# A nanobody against a DUF1841 protein

A phenylalanine on a helix marked our site, with methionine and valine nearby and a lysine one turn along. The target was a DUF1841 domain-containing protein from unclassified Candidatus Rokubacteria.

Target sequence: MRYDPEAAPDPVKWLAMTEADRLAVVLRHHRSVKHYAGSPQLHAAIHVTVETQLAERHPAATDAMNRLIADGLRRHEALHAIGSVVAAEMFEIVKSKRTHDPEAYSRKLQSLTATAWRAGDGE

Starting nanobody: QVQLVESGGGLVQAGDSLRVSCAGSGFIFSLALLGWFRQAPGKEREFVASILGGDRTDYADSVRGRFTISRDNAESMMYLQMNSLKPEDTAVYYCAALVLRLGGLSSLSVDRYWGQGTQVTVSS

The two are predicted to dock like this:
Amino acid sequence: MRYDPEAAPDPVKWLAMTEADRLAVVLRHHRSVKHYAGSPQLHAAIHVTVETQLAERHPAATDAMNRLIADGLRRHEALHAIGSVVAAEMFEIVKSKRTHDPEAYSRKLQSLTATAWRAGDGE
Amino acid sequence: QVQLVESGGGLVQAGDSLRVSCAGSGFIFSLALLGWFRQAPGKEREFVASILGGDRTDYADSVRGRFTISRDNAESMMYLQMNSLKPEDTAVYYCAALVLRLGGLSSLSVDRYWGQGTQVTVSS
Repeated sequence: MRYDPEAAPDPVKWLAMTEADRLAVVLRHHRSVKHYAGSPQLHAAIHVTVETQLAERHPAATDAMNRLIADGLRRHEALHAIGSVVAAEMFEIVKSKRTHDPEAYSRKLQSLTATAWRAGDGE
Repeated sequence: QVQLVESGGGLVQAGDSLRVSCAGSGFIFSLALLGWFRQAPGKEREFVASILGGDRTDYADSVRGRFTISRDNAESMMYLQMNSLKPEDTAVYYCAALVLRLGGLSSLSVDRYWGQGTQVTVSS
């Protein structure tokens, strides 16, 4: 399967893949398009997380994707905006010694806007 | 199986520097958000520092400017450089890893792992 962040993968095929296979196709895309800095494995893992939530029809992630697209973001940009909420949640879990809080996560997704993301507020 | 092993603790005097290390195995080190925690006698374990990727760090206010967290993904090592040590820094220091579980049912899933700790004692 070839991964293109601008087109949603087939949910049935995506969910049938292993986690390792999902990571591999996302990493292959990032290497074939552009050299990237930082932790490419972690960046790809966040992509996999968001794509899997969308394929499973996570309510807040699906609503955020649809809203961001309607507001003019490219799908890849919307994936990064949603992915920034994943990264923020990981930081909070470490920092506050709490477990994942699905309600707080969903509220952060609900507050994403294309305007805030373009201004750099969607970290 | 996941292992985190701290080393480099010891007895030092106030004002000294000390570096503690954490070696990780049994997981993809570069996928982890890594951190240091400490627990002083009679107190709860508290956050000290964390590092995401290679360049995003966070510190507790009590150590900011004195402690530096770093990681070496090629060697699967994390470090905490502790400068200008104070008696209040006396604690068992724990390495922690938060590993993002790829895929899952419908929500973000993470696994958290702890080391056994290394004692740091700062005498006045």

Numbering ran sequentially along each chain, rather than by an antibody scheme. All structures and binding effects were computed, and none was tested experimentally. Every replacement was in the nanobody, and each mutant was compared with the template, the best design up to then.

## 1. G53A and D58S

We began in CDR2, where Gly53 grazed target Ser39 and Leu42, while Asp58 lay against target Phe91 and formed a salt bridge with Lys95. Owing to G53A and D58S together, the predicted complex weakened, and the template stayed. No reliable pose emerged, and the two effects could not be separated.

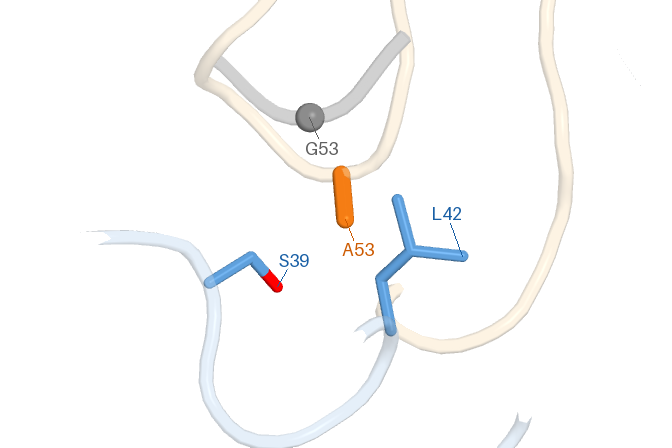
G53A near Ser39 and Leu42, with the old side chain gray, the new one orange and target residues blue. Each close-up shows one of several predicted models, with close polar atoms joined by dashes; some don't hold up in repeat predictions, and the text doesn't count them.

## 2. D58F

D58F put an aromatic ring in place of the aspartate touching target Phe91 and Lys95. At a quick pass, it seemed to hurt predicted binding and was dropped. The pose was uncertain, but a ring presumably could not make up for the lost charge pair.

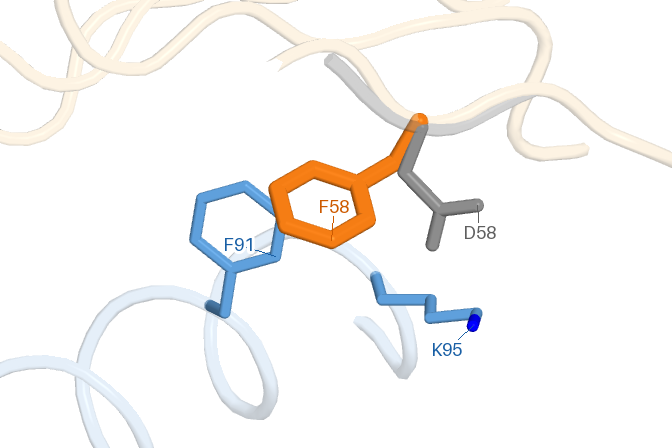
D58F overlaid on the template's pose, beside Phe91 and Lys95.

## 3. D58L and L102K

Here D58L replaced the partner of target Lys95, and L102K replaced a CDR3 leucine resting on target Glu19, Leu23 and Ala45. Think of the pair as a predicted downgrade, which was discarded. With no dependable pose, either the missing acid or a charge beside nonpolar residues could have been responsible.

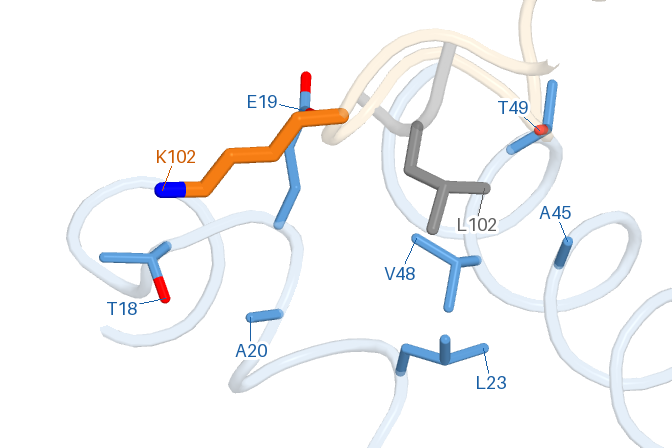
L102K overlaid on the template's pose, near Glu19, Leu23 and Ala45.

## 4. L31S

L31S shortened a CDR1 leucine that leaned on target Gln41. It seemed to leave predicted affinity intact, so the template stood. Serine only brushed target Gln41 and Leu42, but the nanobody's Leu105 gained a backbone hydrogen bond to target Glu56, perhaps compensating.

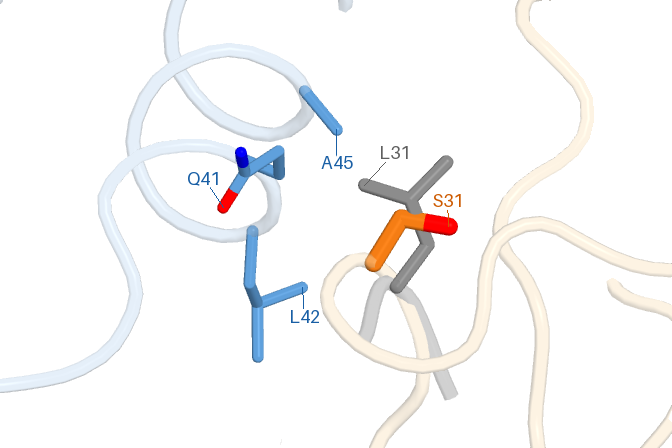
L31S beside Gln41, Leu42 and Ala45.

## 5. L105N

L105N put an amide on CDR3, where leucine had just reached target Glu56. According to the structural model, it decreased binding, and it was set aside. The mutant had no convincing pose, and so faint an original contact did not explain the loss.

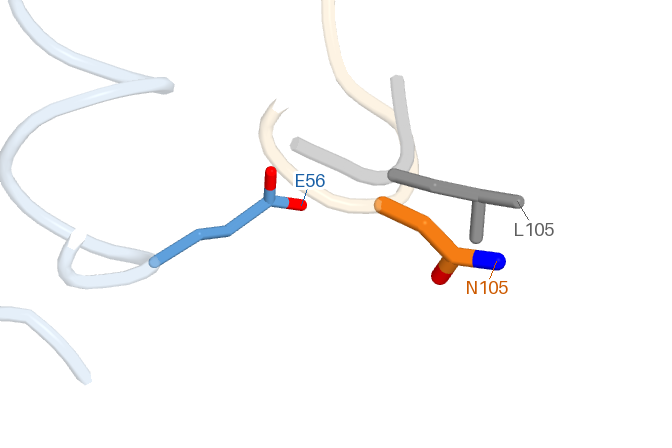
L105N near Glu56.

## 6. G53Y

G53Y introduced a large ring where glycine skimmed target Ser39 and Leu42. Owing to this replacement, the modeled complex weakened, and glycine stayed. Crowding or a disturbed CDR2 backbone was plausible, though there was no trustworthy pose to inspect.

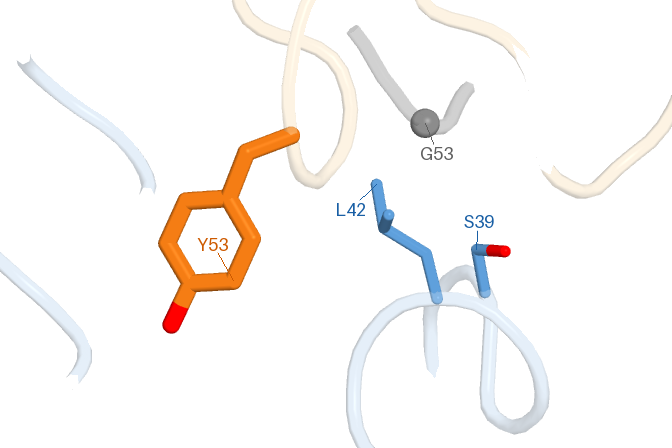
G53Y overlaid on the template's pose, near Ser39 and Leu42.

## 7. G53A

G53A, now alone, added just a methyl group to that glycine beside target Ser39 and Leu42. On a quick look, it seemed to hurt predicted binding and was not kept. Again the pose was unresolved. This replacement might therefore have sufficed for the first mutant's loss.

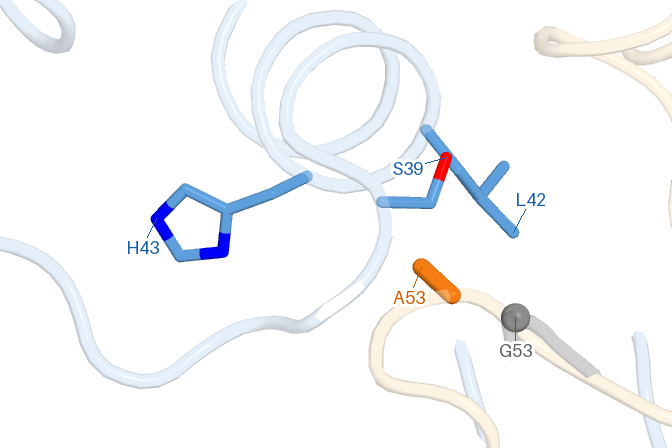
G53A near Ser39, Leu42 and His43.

## 8. G54E and L108F

G54E replaced a CDR2 glycine with no consistent target contact, and L108F a CDR3 leucine that grazed target Glu89 and His100. Think of this pair as a predicted upgrade, which became the template. Glu54 met target Gly38, and Phe108 spread across target Val86, Glu89, Ile93 and His100, although the nanobody's Ser30 lost its backbone hydrogen bond to target Ser39. Broader packing probably helped, but neither replacement was tested alone.

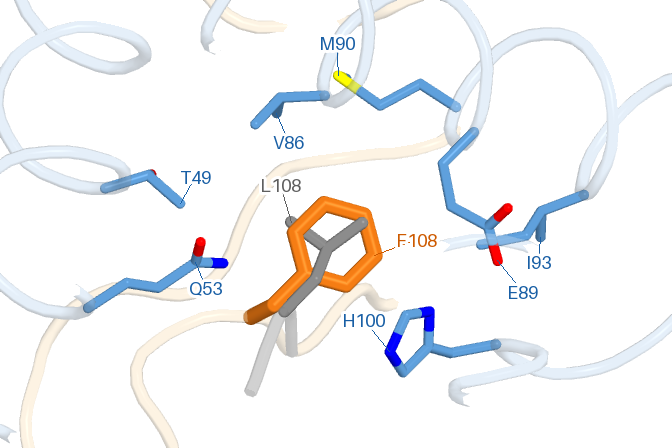
L108F among Val86, Glu89, Ile93 and His100.

## 9. I28V

I28V trimmed a CDR1 isoleucine that scarcely reached target Gln41. It appeared to preserve predicted affinity, and the template was unchanged. Valine made no lasting contact, and the nanobody's Phe108 slipped off target Ile93. Position 28 apparently contributed little.

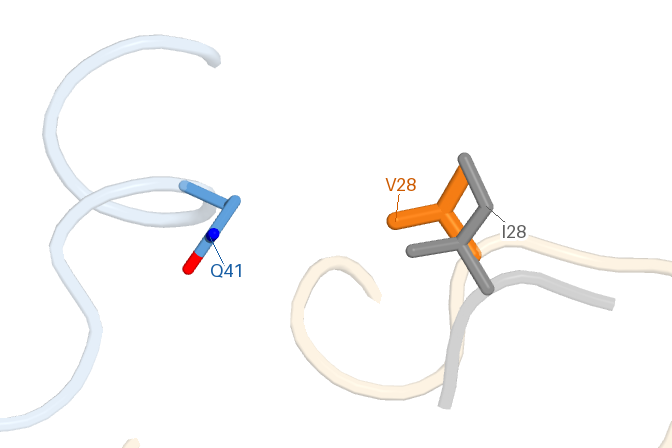
I28V near Gln41.

## 10. D58T

D58T put a small polar residue where aspartate met target Phe91 and Lys95. According to the model, binding decreased sharply, and the mutant was dropped. No credible pose remained. Serine, phenylalanine, leucine and threonine had all appeared in poorer mutants, suggesting that the negative charge mattered.

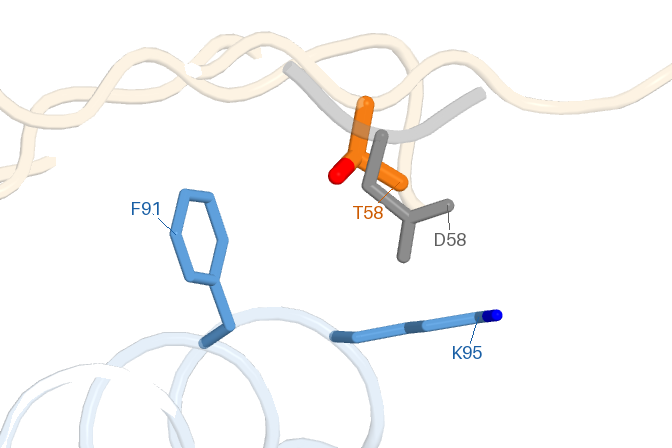
D58T beside Phe91 and Lys95.

## 11. G53S and L102I

G53S changed the glycine skimming target Ser39 and Leu42. L102I changed a leucine that touched target Glu19 and Ala45, with a backbone hydrogen bond to the former. With both, the predicted complex held much as before, and neither was adopted.

Ser53 brushed target Ala37 and Gly38, the nanobody's Glu54 left Gly38, and Ile102 settled against target Leu23, Ala45 and Val48. Position 53 thus seemed able to take a side chain in this setting, unless isoleucine masked a cost.

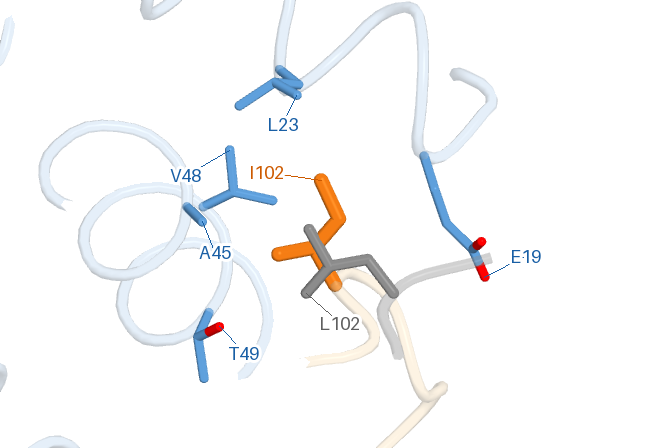
L102I among Glu19, Leu23, Ala45 and Val48.

## 12. L52A

L52A cut back a CDR2 leucine lying against target Leu42, Ala87 and Phe91. At first pass, it seemed to hurt modeled binding, so leucine stayed. Alanine retained only Phe91, and framework Phe37 lost target Val94 and Lys97. A new salt bridge from framework Glu44 to Lys97 apparently could not offset the missing nonpolar packing.

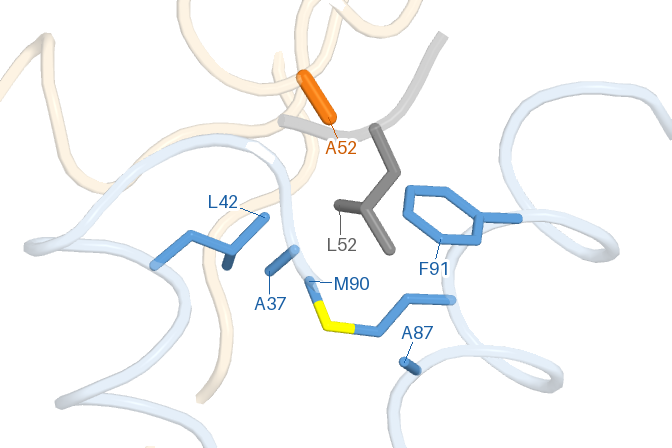
L52A near Leu42, Ala87 and Phe91.

## 13. L31S

L31S returned on the newer template, where leucine touched both Gln41 and Leu42 of the target. Think of it here as a predicted downgrade, and it was not retained. Serine kept only Gln41, and the nanobody's Leu52 and Phe108 lost target Ala87 and Ile93, respectively. The once neutral replacement perhaps cost more because leucine now did more.

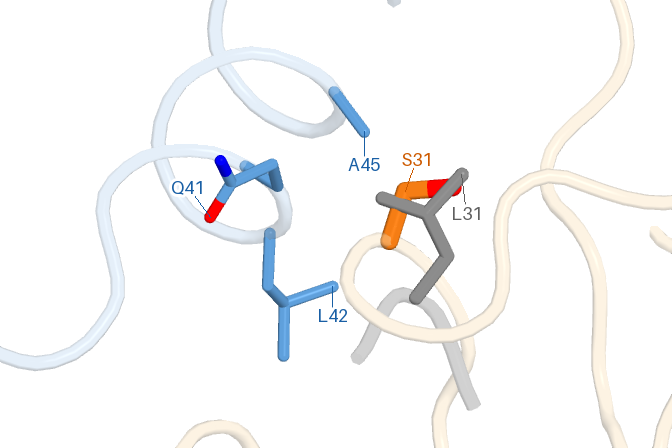
L31S beside Gln41, Leu42 and Ala45.

## 14. L98W

L98W enlarged a CDR3 leucine seated on target Met90, Ile93 and Val94. It seemed to diminish predicted affinity greatly, and the template stood. The model found no secure pose, and tryptophan was probably too bulky for this closely fitted patch.

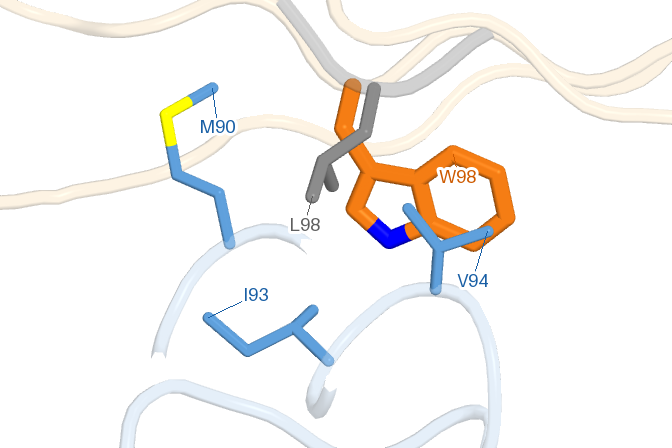
L98W against Met90, Ile93 and Val94.

## 15. L31I

L31I swapped the leucine on target Gln41 and Leu42 for its isomer. According to the structural model, binding increased greatly, and this became the template. Ile31 kept those partners and added target Ala45. The nanobody's Ser30 and Leu102 gained backbone hydrogen bonds to target Ser39 and Arg22, respectively. A better nonpolar fit may have helped seat the loops.

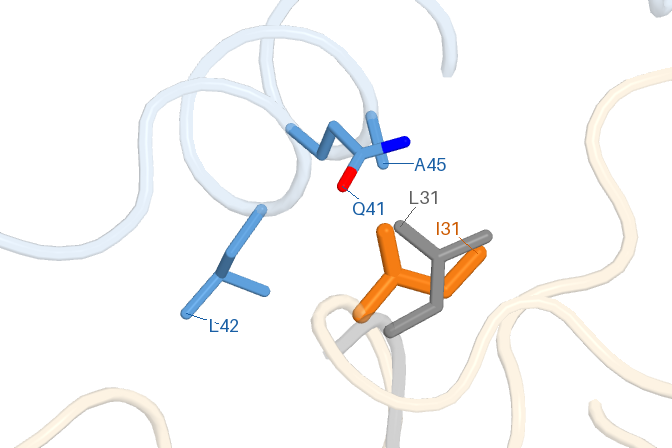
L31I against Gln41, Leu42 and Ala45.

## 16. L105T

L105T replaced a leucine in marginal contact with target Thr52 and Glu56. Owing to L105T, the predicted complex strengthened, and the mutant became the template. Thr105 rested on target Leu15. The nanobody's Gly104 gained a backbone hydrogen bond to target Arg22, and its Ser107 gained others to target Gln53 and Glu56, while the Ser30 bond to target Ser39 disappeared. Since asparagine had fared worse on an earlier template, loop shape seemed a likelier cause than polarity alone.

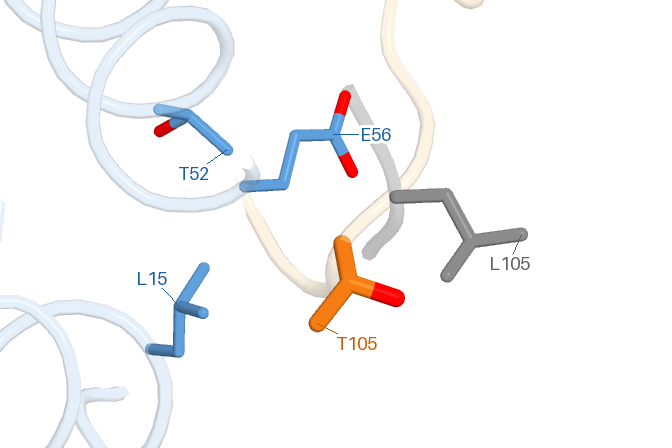
L105T near Leu15, Thr52 and Glu56.

## 17. I31M

I31M put a flexible chain where isoleucine touched target Gln41, Leu42 and Ala45. On a quick pass, it seemed neutral for predicted binding, so isoleucine stayed. Methionine lost Leu42 but kept Gln41 and Ala45, hinting that reaching Ala45 mattered more than branching.

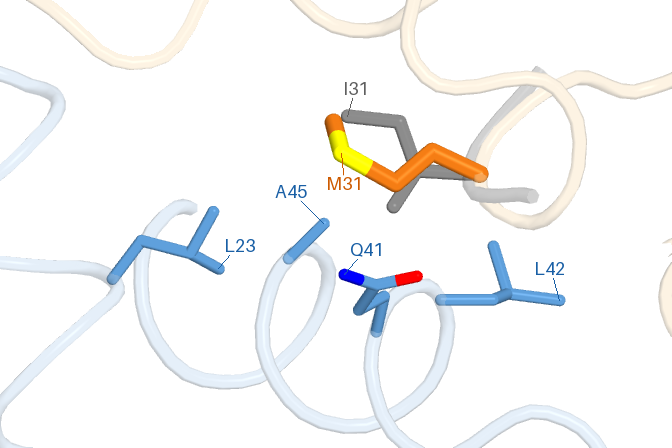
I31M near Leu23, Gln41, Leu42 and Ala45.

## What the predictions favored

The best design was mutant 16, carrying L31I, G54E, L105T and L108F. Its modeled interface was confident, and its predicted binding was far better than the starting nanobody's.

Final nanobody: QVQLVESGGGLVQAGDSLRVSCAGSGFIFSIALLGWFRQAPGKEREFVASILGEDRTDYADSVRGRFTISRDNAESMMYLQMNSLKPEDTAVYYCAALVLRLGGTSSFSVDRYWGQGTQVTVSS

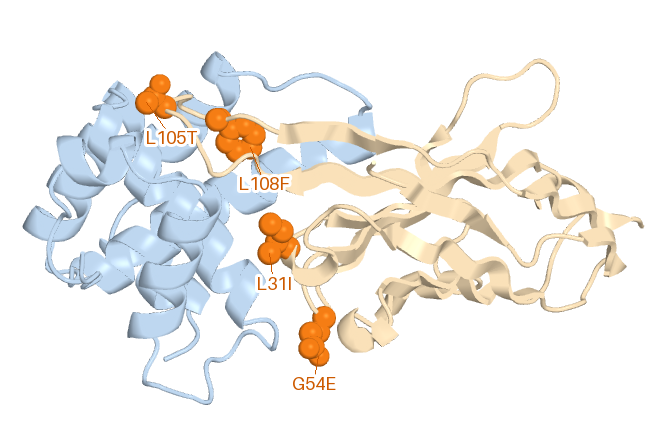
The whole final complex, with the target pale blue, the nanobody pale orange and side chains differing from the start as orange spheres.

The predictions favored nonpolar cover for target Met90, Phe91, Ile93 and Val94, supplied by nanobody Leu33, Phe37, Phe47, Leu52, Leu98 and Leu100, with Asp58 pairing with target Lys95. They preferred isoleucine or methionine at nanobody position 31, reaching target Ala45, and threonine at 105, where CDR3 hydrogen-bonded to target Arg22, Gln53 and Glu56. Glu54 and Phe108 were favored as a pair, and position 102 accommodated leucine or, alongside Ser53, isoleucine.

They argued against removing the acid at 58, shrinking Leu52 or enlarging Leu98 to tryptophan. They also disfavored alanine or tyrosine at 53, asparagine at 105 and, on the later template, serine at 31.